# Mutational analysis of a minibinder against a DsrE/DsrF-like family protein

The target is a DsrE/DsrF-like family protein.

Target sequence: MMGKLFVVATYGADDPNRATLAFLAAKAAKENGDDVELFLMNDAVLLAREGVAKNIQGVGLAPFPELLEILQILEVPILICKPCAEARGMTEEDLVEGAEMSGMYDLAEKAVESSVLSI

Starting binder sequence: MRRALGQLRRATRVFAKYGYDLRPLDEARRRFLRLRDAGSRDAAAYEEVERLIREAQFGFLRDSRREKERQGLSDFSPLVFPRRR

This is the structural model for those sequences.
Amino acid sequence: MMGKLFVVATYGADDPNRATLAFLAAKAAKENGDDVELFLMNDAVLLAREGVAKNIQGVGLAPFPELLEILQILEVPILICKPCAEARGMTEEDLVEGAEMSGMYDLAEKAVESSVLSI
Amino acid sequence: MRRALGQLRRATRVFAKYGYDLRPLDEARRRFLRLRDAGSRDAAAYEEVERLIREAQFGFLRDSRREKERQGLSDFSPLVFPRRR
């Protein structure tokens, strides 16, 4: 039976392993046939900034840019916290393909409707 | 038409980056070009092209997953593929 998973990521370059594991979890769920969306907030918003992914490398993990490409291939929606992004100088023009600005009301609505995995 | 073109370009770029066989994209590419060259605005026909591209991309990822299993690599490992030739 198809499930609905909402992955919430809060770490970016400050914890490359957690950043990568959030994307790996979304990948695995999508490949298992579940509906999956990924929401980035706090420092994780920078993972969706054009040019940043190439600088992210965890220990014992595939390169983060590869995971980002995989999620784009799998068409997993990547939503980011707009106020968090603006506070870090990001604009919609800075976003990687497949990412879009969102907010706390959308986060709350999706979290209520889903199984939530926060990393 | 724009969505199908973007998807086709991305799939082609990614497959080439990993040395993966581009032939799974051949039918989608042929249909896209016919629609574009005819000036077609048939949304359903373009959506069918998009479906073919998604199938090829899912196969690309599935082939890597299977190859990781054959080599005893974990899901944490980078994408790997059988030798092309």

Every structure and effect reported here comes from a computational prediction, not from measurement.

## Variant 1

Arg54 to Lys, Pro78 to Ala and Leu79 to His together make the modelled interaction much weaker. On binder helix 3, Lys54 forms a salt bridge with target Glu75. In the binder's loop, however, Ala78 loses most of the proline's packing on target Ala62 and Pro63, and His79 reaches target Pro63 and Glu66 but leaves Ile70. The lost nonpolar contact may outweigh the new charge pair. The starting design remains the current lead.

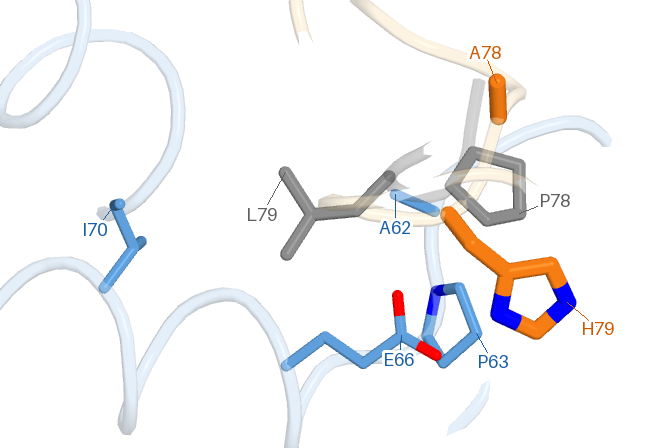
Leu79 to His and Pro78 to Ala beside target Ala62, Pro63, Glu66 and Ile70, with old side chains gray, new ones orange and target residues blue. Throughout, dashed lines are the polar contacts of just the one model drawn; the discussion ignores those that don't recur across predictions.

## Variant 2

With Phe58 to Tyr, Arg65 to Tyr and Leu79 to Ala, the design ranks worse. On helix 3, Tyr58 only grazes target Leu74, against which the phenylalanine packed, and Tyr65 finds no lasting partner. Ala79 keeps the backbone hydrogen bond to target Glu66 but loses the leucine's packing on Glu66 and Ile70. Reduced hydrophobic contact is a plausible cause.

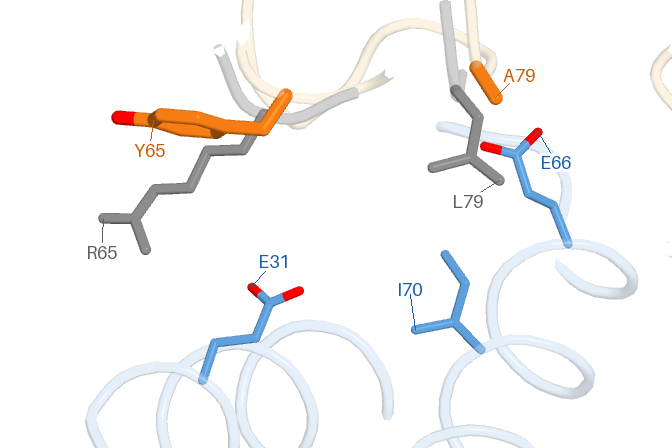
Leu79 to Ala and Arg65 to Tyr, shown with target Glu31, Glu66 and Ile70.

## Variant 3

The calculation strongly disfavors Arg3 to Tyr, Leu61 to Glu and Pro78 to Asn. No reliable complex emerges, so only the old contacts offer clues. Tyrosine cannot reproduce the salt bridge from Arg3, on helix 1, to target Glu75. Glu61 would bring a charge to target Ile70, Ile73 and Leu74, a hydrophobic patch where desolvating it is probably costly.

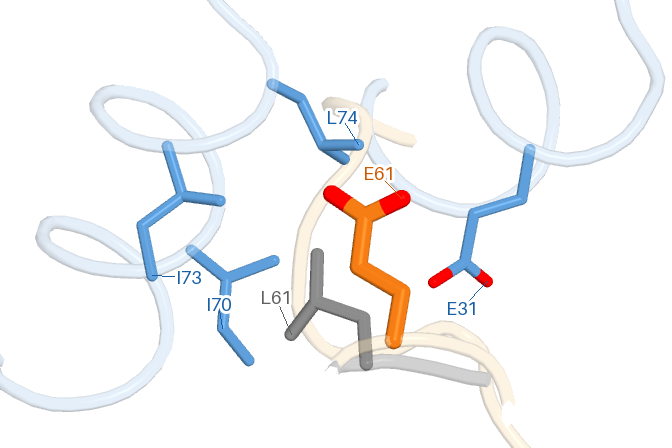
Leu61 to Glu, overlaid on the earlier pose, with target Glu31, Ile70, Ile73 and Leu74.

## Variant 4

Gln7 to Asn, Val14 to Leu and Leu79 to Pro have a positive predicted effect. On helix 1, Asn7 trades a hydrogen bond to target Glu75 for packing on Ile73. Leu14 rests against target Glu66 and Ile70, whereas the shorter valine scarcely reached the target. Pro79 gives up the leucine's contacts, so Leu14 may be compensating at the same target residues. Binder Arg10 also gains a hydrogen bond to target Gln72. This variant becomes the current lead.

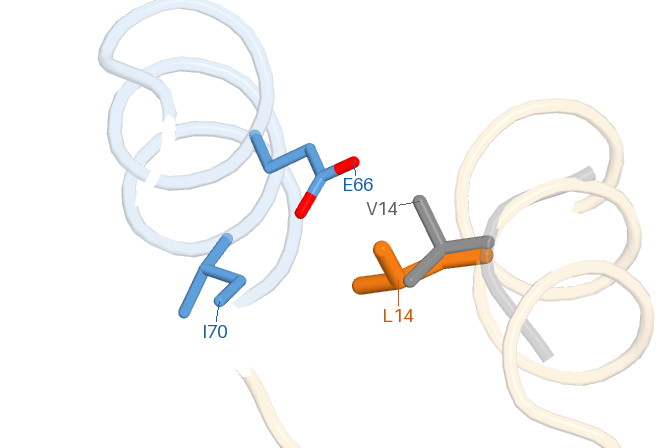
Val14 to Leu beside target Glu66 and Ile70, with the old binder overlaid on the new pose.

## Variant 5

Asn7 to Ser, Ala11 to Arg and Phe58 to Ala rank far worse than the current lead, and the binder's placement becomes uncertain. Smaller side chains would be expected to reduce the packing of position 7 on target Ile73 and of position 58 on target Lys30 and Leu74. Ala11, on helix 1, lies just at Ile73, where a long, charged arginine may not fit.

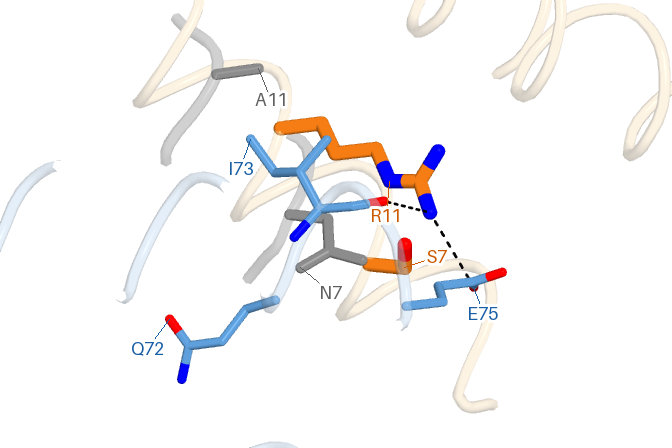
Ala11 to Arg and Asn7 to Ser near target Gln72, Ile73 and Glu75.

## Variant 6

For Asn7 to Gln, Leu14 to Ile and Phe58 to Leu, the predicted effect is strongly negative. The mutations are conservative, yet no dependable pose is found. Isoleucine branches closer to the backbone than leucine and may not reproduce its fit against target Glu66 and Ile70. Altered packing on target Ile73 or Leu74, from the other two mutations, could also contribute.

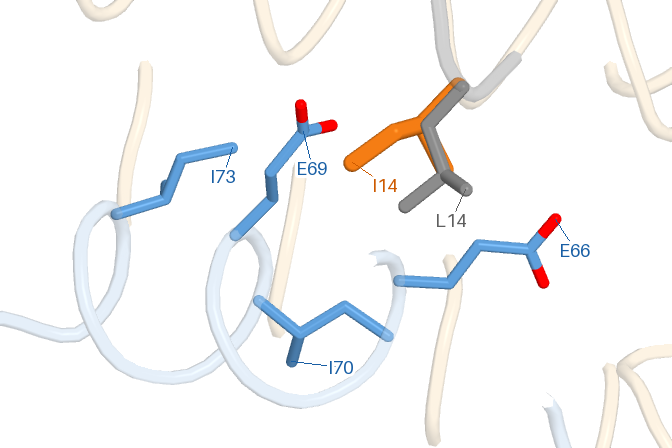
Leu14 to Ile with target Glu66, Glu69, Ile70 and Ile73.

## Variant 7

The modelled interaction gets much weaker with Ile53 to Asn, Gln57 to Glu and Pro78 to Met, and the complex is poorly defined. In the current lead, Ile53 skims target Ile73 and Gln57 packs on Ile73 and Leu74, so these helix 3 mutations add polarity and charge beside hydrophobic residues. Met78 removes a rigid ring that may hold the loop against target Ala62 and Pro63.

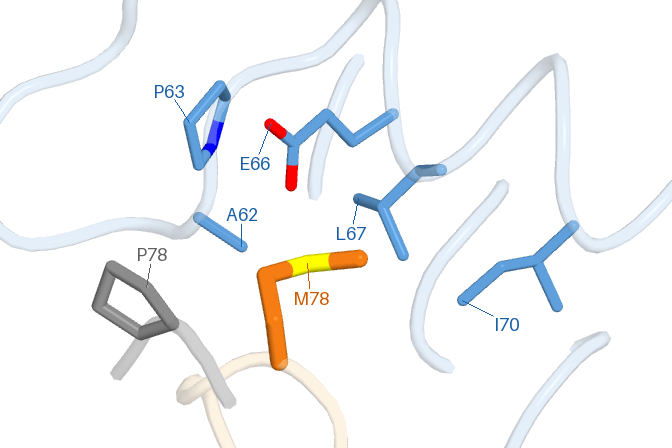
Pro78 to Met among target Ala62, Pro63, Glu66, Leu67 and Ile70.

## Variant 8

Arg10 to Tyr, Ala11 to Met and Leu14 to Lys are heavily disfavored, with no trustworthy docking. Arg10 had packed along target Glu69, Gln72 and Ile73, hydrogen bonded to Gln72 and formed a salt bridge with Glu97. Tyrosine lacks the charge for this role. Met11 adds bulk beside target Ile73, and Lys14 puts a charge near Ile70, either of which might add to the loss.

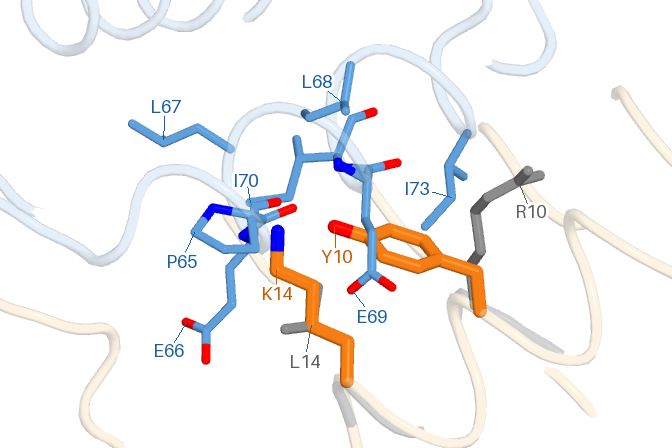
Arg10 to Tyr and Leu14 to Lys, overlaid on the earlier pose, with target residues including Glu66, Glu69, Ile70 and Ile73.

## Variant 9

Combining Glu50 to Asp, Leu61 to Phe and Ser77 to Glu gives a far worse ranking and leaves the binding mode unresolved. Asp50 retains the negative charge that helix 3 holds near target Glu75, and Glu77 adds another to the loop facing this acidic surface. Leu61 had packed against target Glu31 and Ile70, where an aromatic ring may be too bulky.

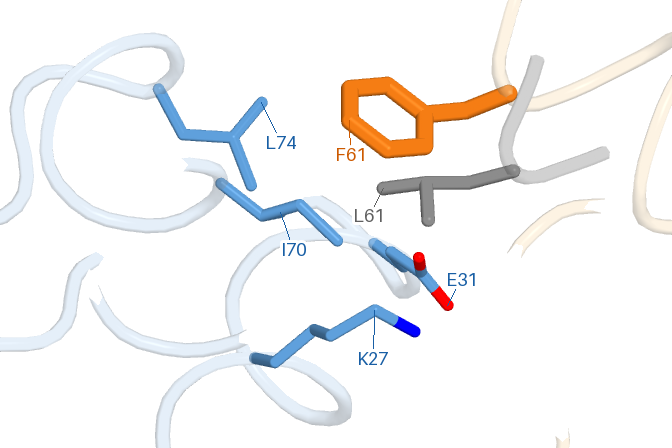
Leu61 to Phe with target Lys27, Glu31, Ile70 and Leu74.

## Variant 10

Arg10 to Gln, Leu14 to Phe and Arg54 to Met greatly weaken the modelled interaction. The prediction settles on no clear pose. Both arginines had formed salt bridges, Arg10 with target Glu97 and Arg54 with target Glu75, which neutral replacements cannot maintain. Phe14 may also crowd target Glu66 and Ile70.

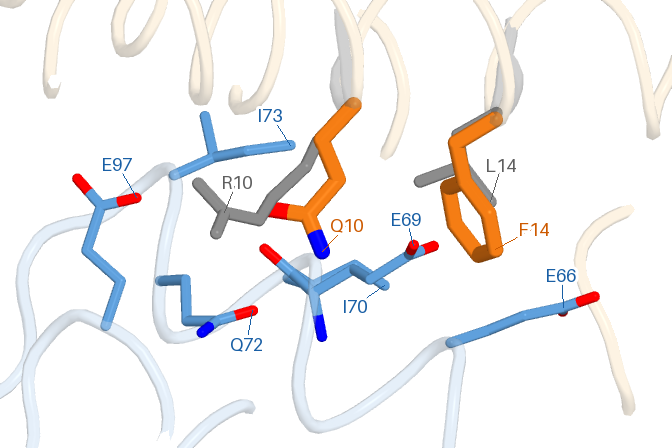
Arg10 to Gln and Leu14 to Phe, overlaid on the earlier pose, with target residues including Glu66, Ile70, Gln72 and Glu97.

## Variant 11

The predicted effect of Arg10 to Met, Leu14 to Phe and Lys17 to Arg is sharply negative, again without a credible complex. Arg17 preserves the charge that paired with target Glu66, whereas Met10 offers length but no charge for target Glu97. As in variant 10, the loss of Arg10 coincides with Phe14, so their effects cannot be separated.

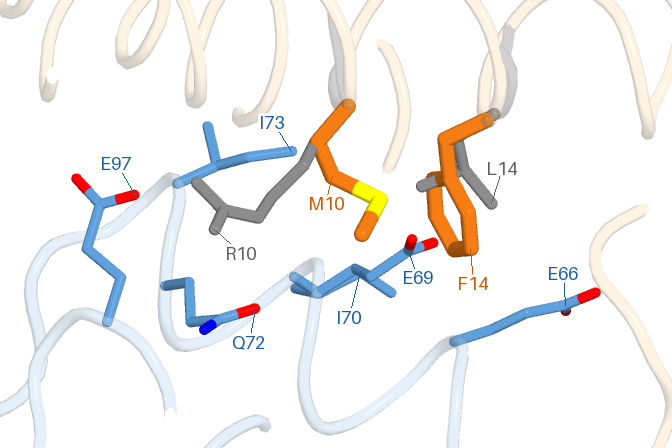
Arg10 to Met and Leu14 to Phe, overlaid on the earlier pose, with target residues including Glu66, Ile70, Gln72 and Glu97.

## Variant 12

Leu5 to Arg, Ile53 to Thr and Phe58 to Leu are favored by the calculation. Leu58 keeps the packing on target Leu74 but leaves Lys30. Position 5 still has no stable target contact, and Thr53, like the isoleucine, only brushes target Ile73. These contacts do not explain the gain, although binder Asn7 now hydrogen bonds to the backbone of target Gln72 and binder Leu61 reaches target Lys27. Leu58 is evidently tolerated here, making it a less likely cause of the loss in variant 6. This design becomes the current lead.

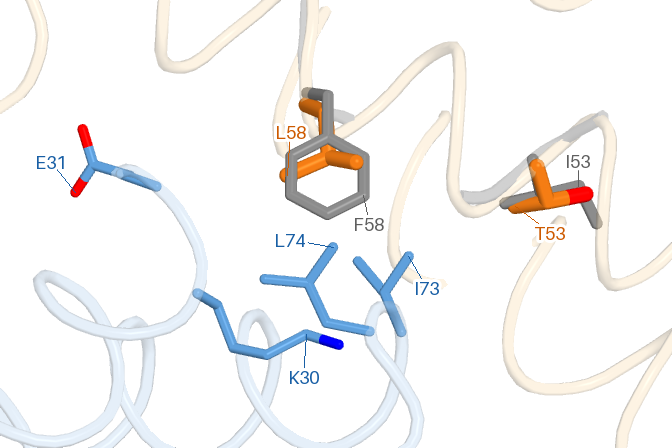
Phe58 to Leu and Ile53 to Thr with target Lys30, Glu31, Ile73 and Leu74.

## Variant 13

With Glu50 to Arg, Ser77 to Gln and Phe81 to Ala, the design ranks far worse. Position 50 no longer holds a like charge near target Glu75, but the arginine finds no partner. Gln77 merely grazes target Gly60 and Leu61, and loop position 81 makes no lasting contact before or after. The binder shifts, separating its Arg3 from target Glu75 and its Leu14 from target Glu66. The loop mutations might act indirectly, through loop shape.

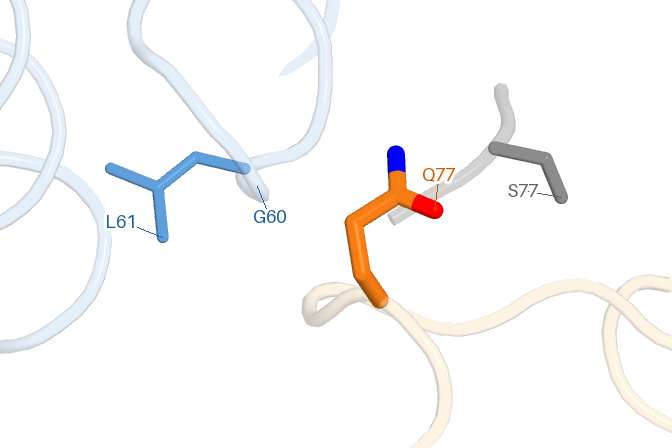
Ser77 to Gln near target Gly60 and Leu61, with the old binder overlaid on the new pose.

## Variant 14

Leu14 to Ile, Ser77 to Gly and Pro79 to Gln have a large negative predicted effect. Gln79 gains hydrogen bonds to target Glu66 and packs on Ile70, but Ile14 moves from target Glu66 to Glu69 and Ile73. Binder Arg3 loses target Glu75, and binder Asn7 loses its bond to the target Gln72 backbone. A disturbed helix 1, or a loop loosened by gaining glycine and losing proline, may outweigh the new contacts.

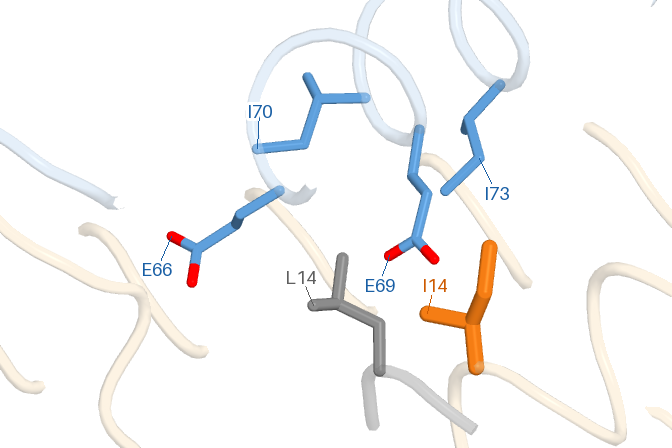
Leu14 to Ile with target Glu66, Glu69, Ile70 and Ile73.

## Variant 15

The calculation strongly disfavors Arg13 to Lys, Arg65 to Glu and Ser77 to Ala, and cannot place the binder with certainty. Lysine might not reproduce the salt bridge from Arg13, on helix 1, to target Glu69. Arg65 lay at the edge of target Glu31 and Asn32, where glutamate could be repelled. Ser77 had only a marginal contact, with target Ala62.

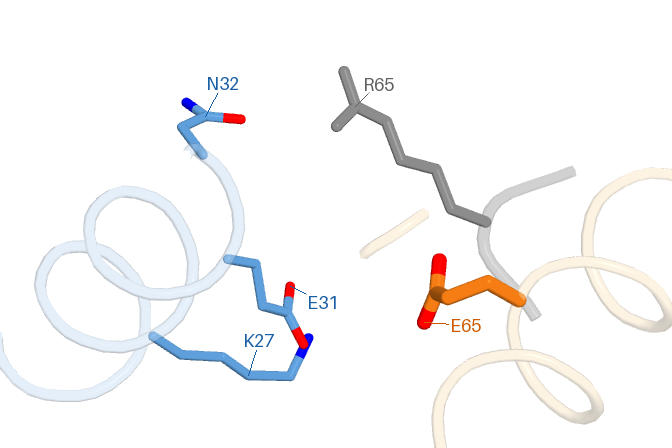
Arg65 to Glu near target Lys27, Glu31 and Asn32.

## Variant 16

Asn7 to Met, Glu50 to Lys and Arg65 to His make the modelled interaction far weaker. The pose shifts, and none of the new side chains holds a target contact. Methionine lacks the amide with which Asn7 can bond to the target Gln72 backbone, and the packing on target Ile73 disappears too. Losing this anchor may help displace helix 1.

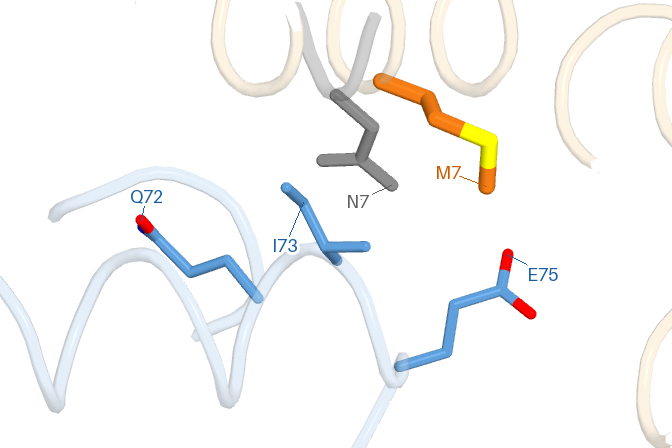
Asn7 to Met with target Gln72, Ile73 and Glu75.

## Variant 17

Asn7 to Trp, Arg10 to Asn and Ser77 to Val rank much worse. In a shifted pose, Trp7 hydrogen bonds to target Glu75 and Val77 forms a backbone hydrogen bond with target Gly60. The short Asn10, however, hardly reaches target Gln72 or Glu97. Binder Arg9 takes over the Glu97 salt bridge, but the new contacts apparently cannot replace those of Asn7 and Arg10.

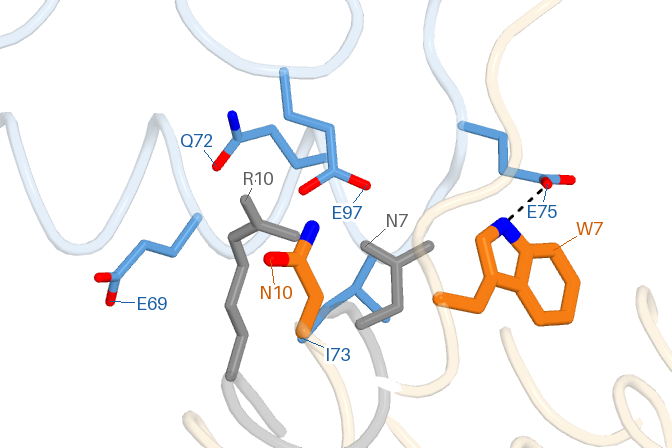
Arg10 to Asn and Asn7 to Trp with target Glu69, Gln72, Ile73, Glu75 and Glu97.

## Variant 18

The modelled interaction gets stronger with Arg9 to Glu, Glu50 to Arg and Thr53 to Ile. Position 9 has no stable target contact before or after, and the restored Ile53 stays marginal to target Ile73. Arg50 replaces a like charge near target Glu75 with a salt bridge, while binder Arg3 moves from Glu75 to target Glu97 and the Gln72 backbone. The charge reversal at position 50 plausibly helps, but it formed no such bridge in variant 13, so any benefit seems to depend on context. These mutations are retained.

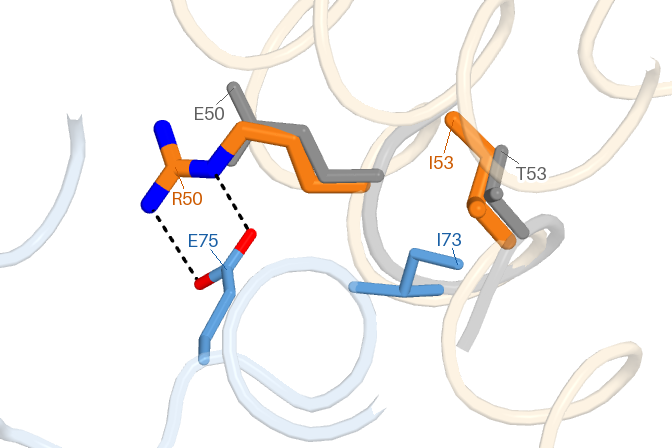
Glu50 to Arg and Thr53 to Ile beside target Ile73 and Glu75.

## Final design and target preferences

Variant 18 is the best design overall, ranking far better than the start, with a confidently predicted interface. It carries Leu5 to Arg, Gln7 to Asn, Arg9 to Glu, Val14 to Leu, Glu50 to Arg, Phe58 to Leu and Leu79 to Pro.

Final binder sequence: MRRARGNLERATRLFAKYGYDLRPLDEARRRFLRLRDAGSRDAAAYEEVRRLIREAQLGFLRDSRREKERQGLSDFSPPVFPRRR

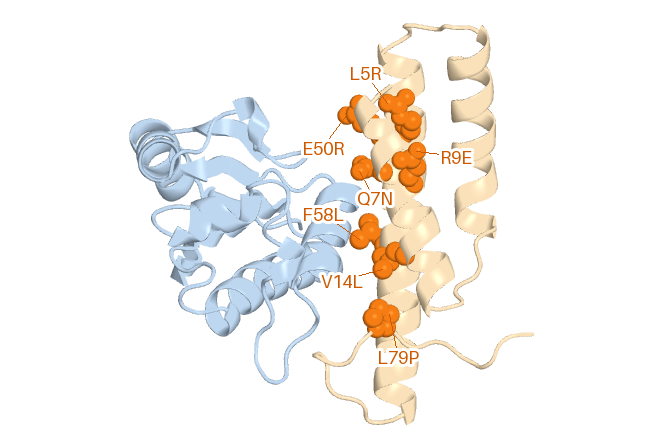
The final complex, with the target pale blue, the binder pale orange and side chains that differ from the start as orange spheres.

Because every variant combines mutations, individual preferences are inferences. The predictions favor nonpolar packing on target Ile70, Ile73 and Leu74, supplied by binder Ala11, Leu14, Leu58 and Leu61 and supported by Gln57. In the loop, binder Phe76 covers target Leu24 and Leu61.

Around this patch, the predictions favor positive partners for the target's glutamates: binder Arg3 and Arg10 for Glu97, Arg13 for Glu69, Lys17 for Glu66, and Arg50 and Arg54 for Glu75. Binder Asn7 adds a compact amide that bonds to target Gln72 and Glu75, and binder Tyr18 bonds to target Glu66.

They disfavor variants that remove the charge at binder position 10, replace Leu14 or Leu61, enlarge Ala11, or add acidic residues facing the target. Replacing binder Ser77 or Pro78 also accompanies a worse ranking in every case, so the predictions favor keeping both.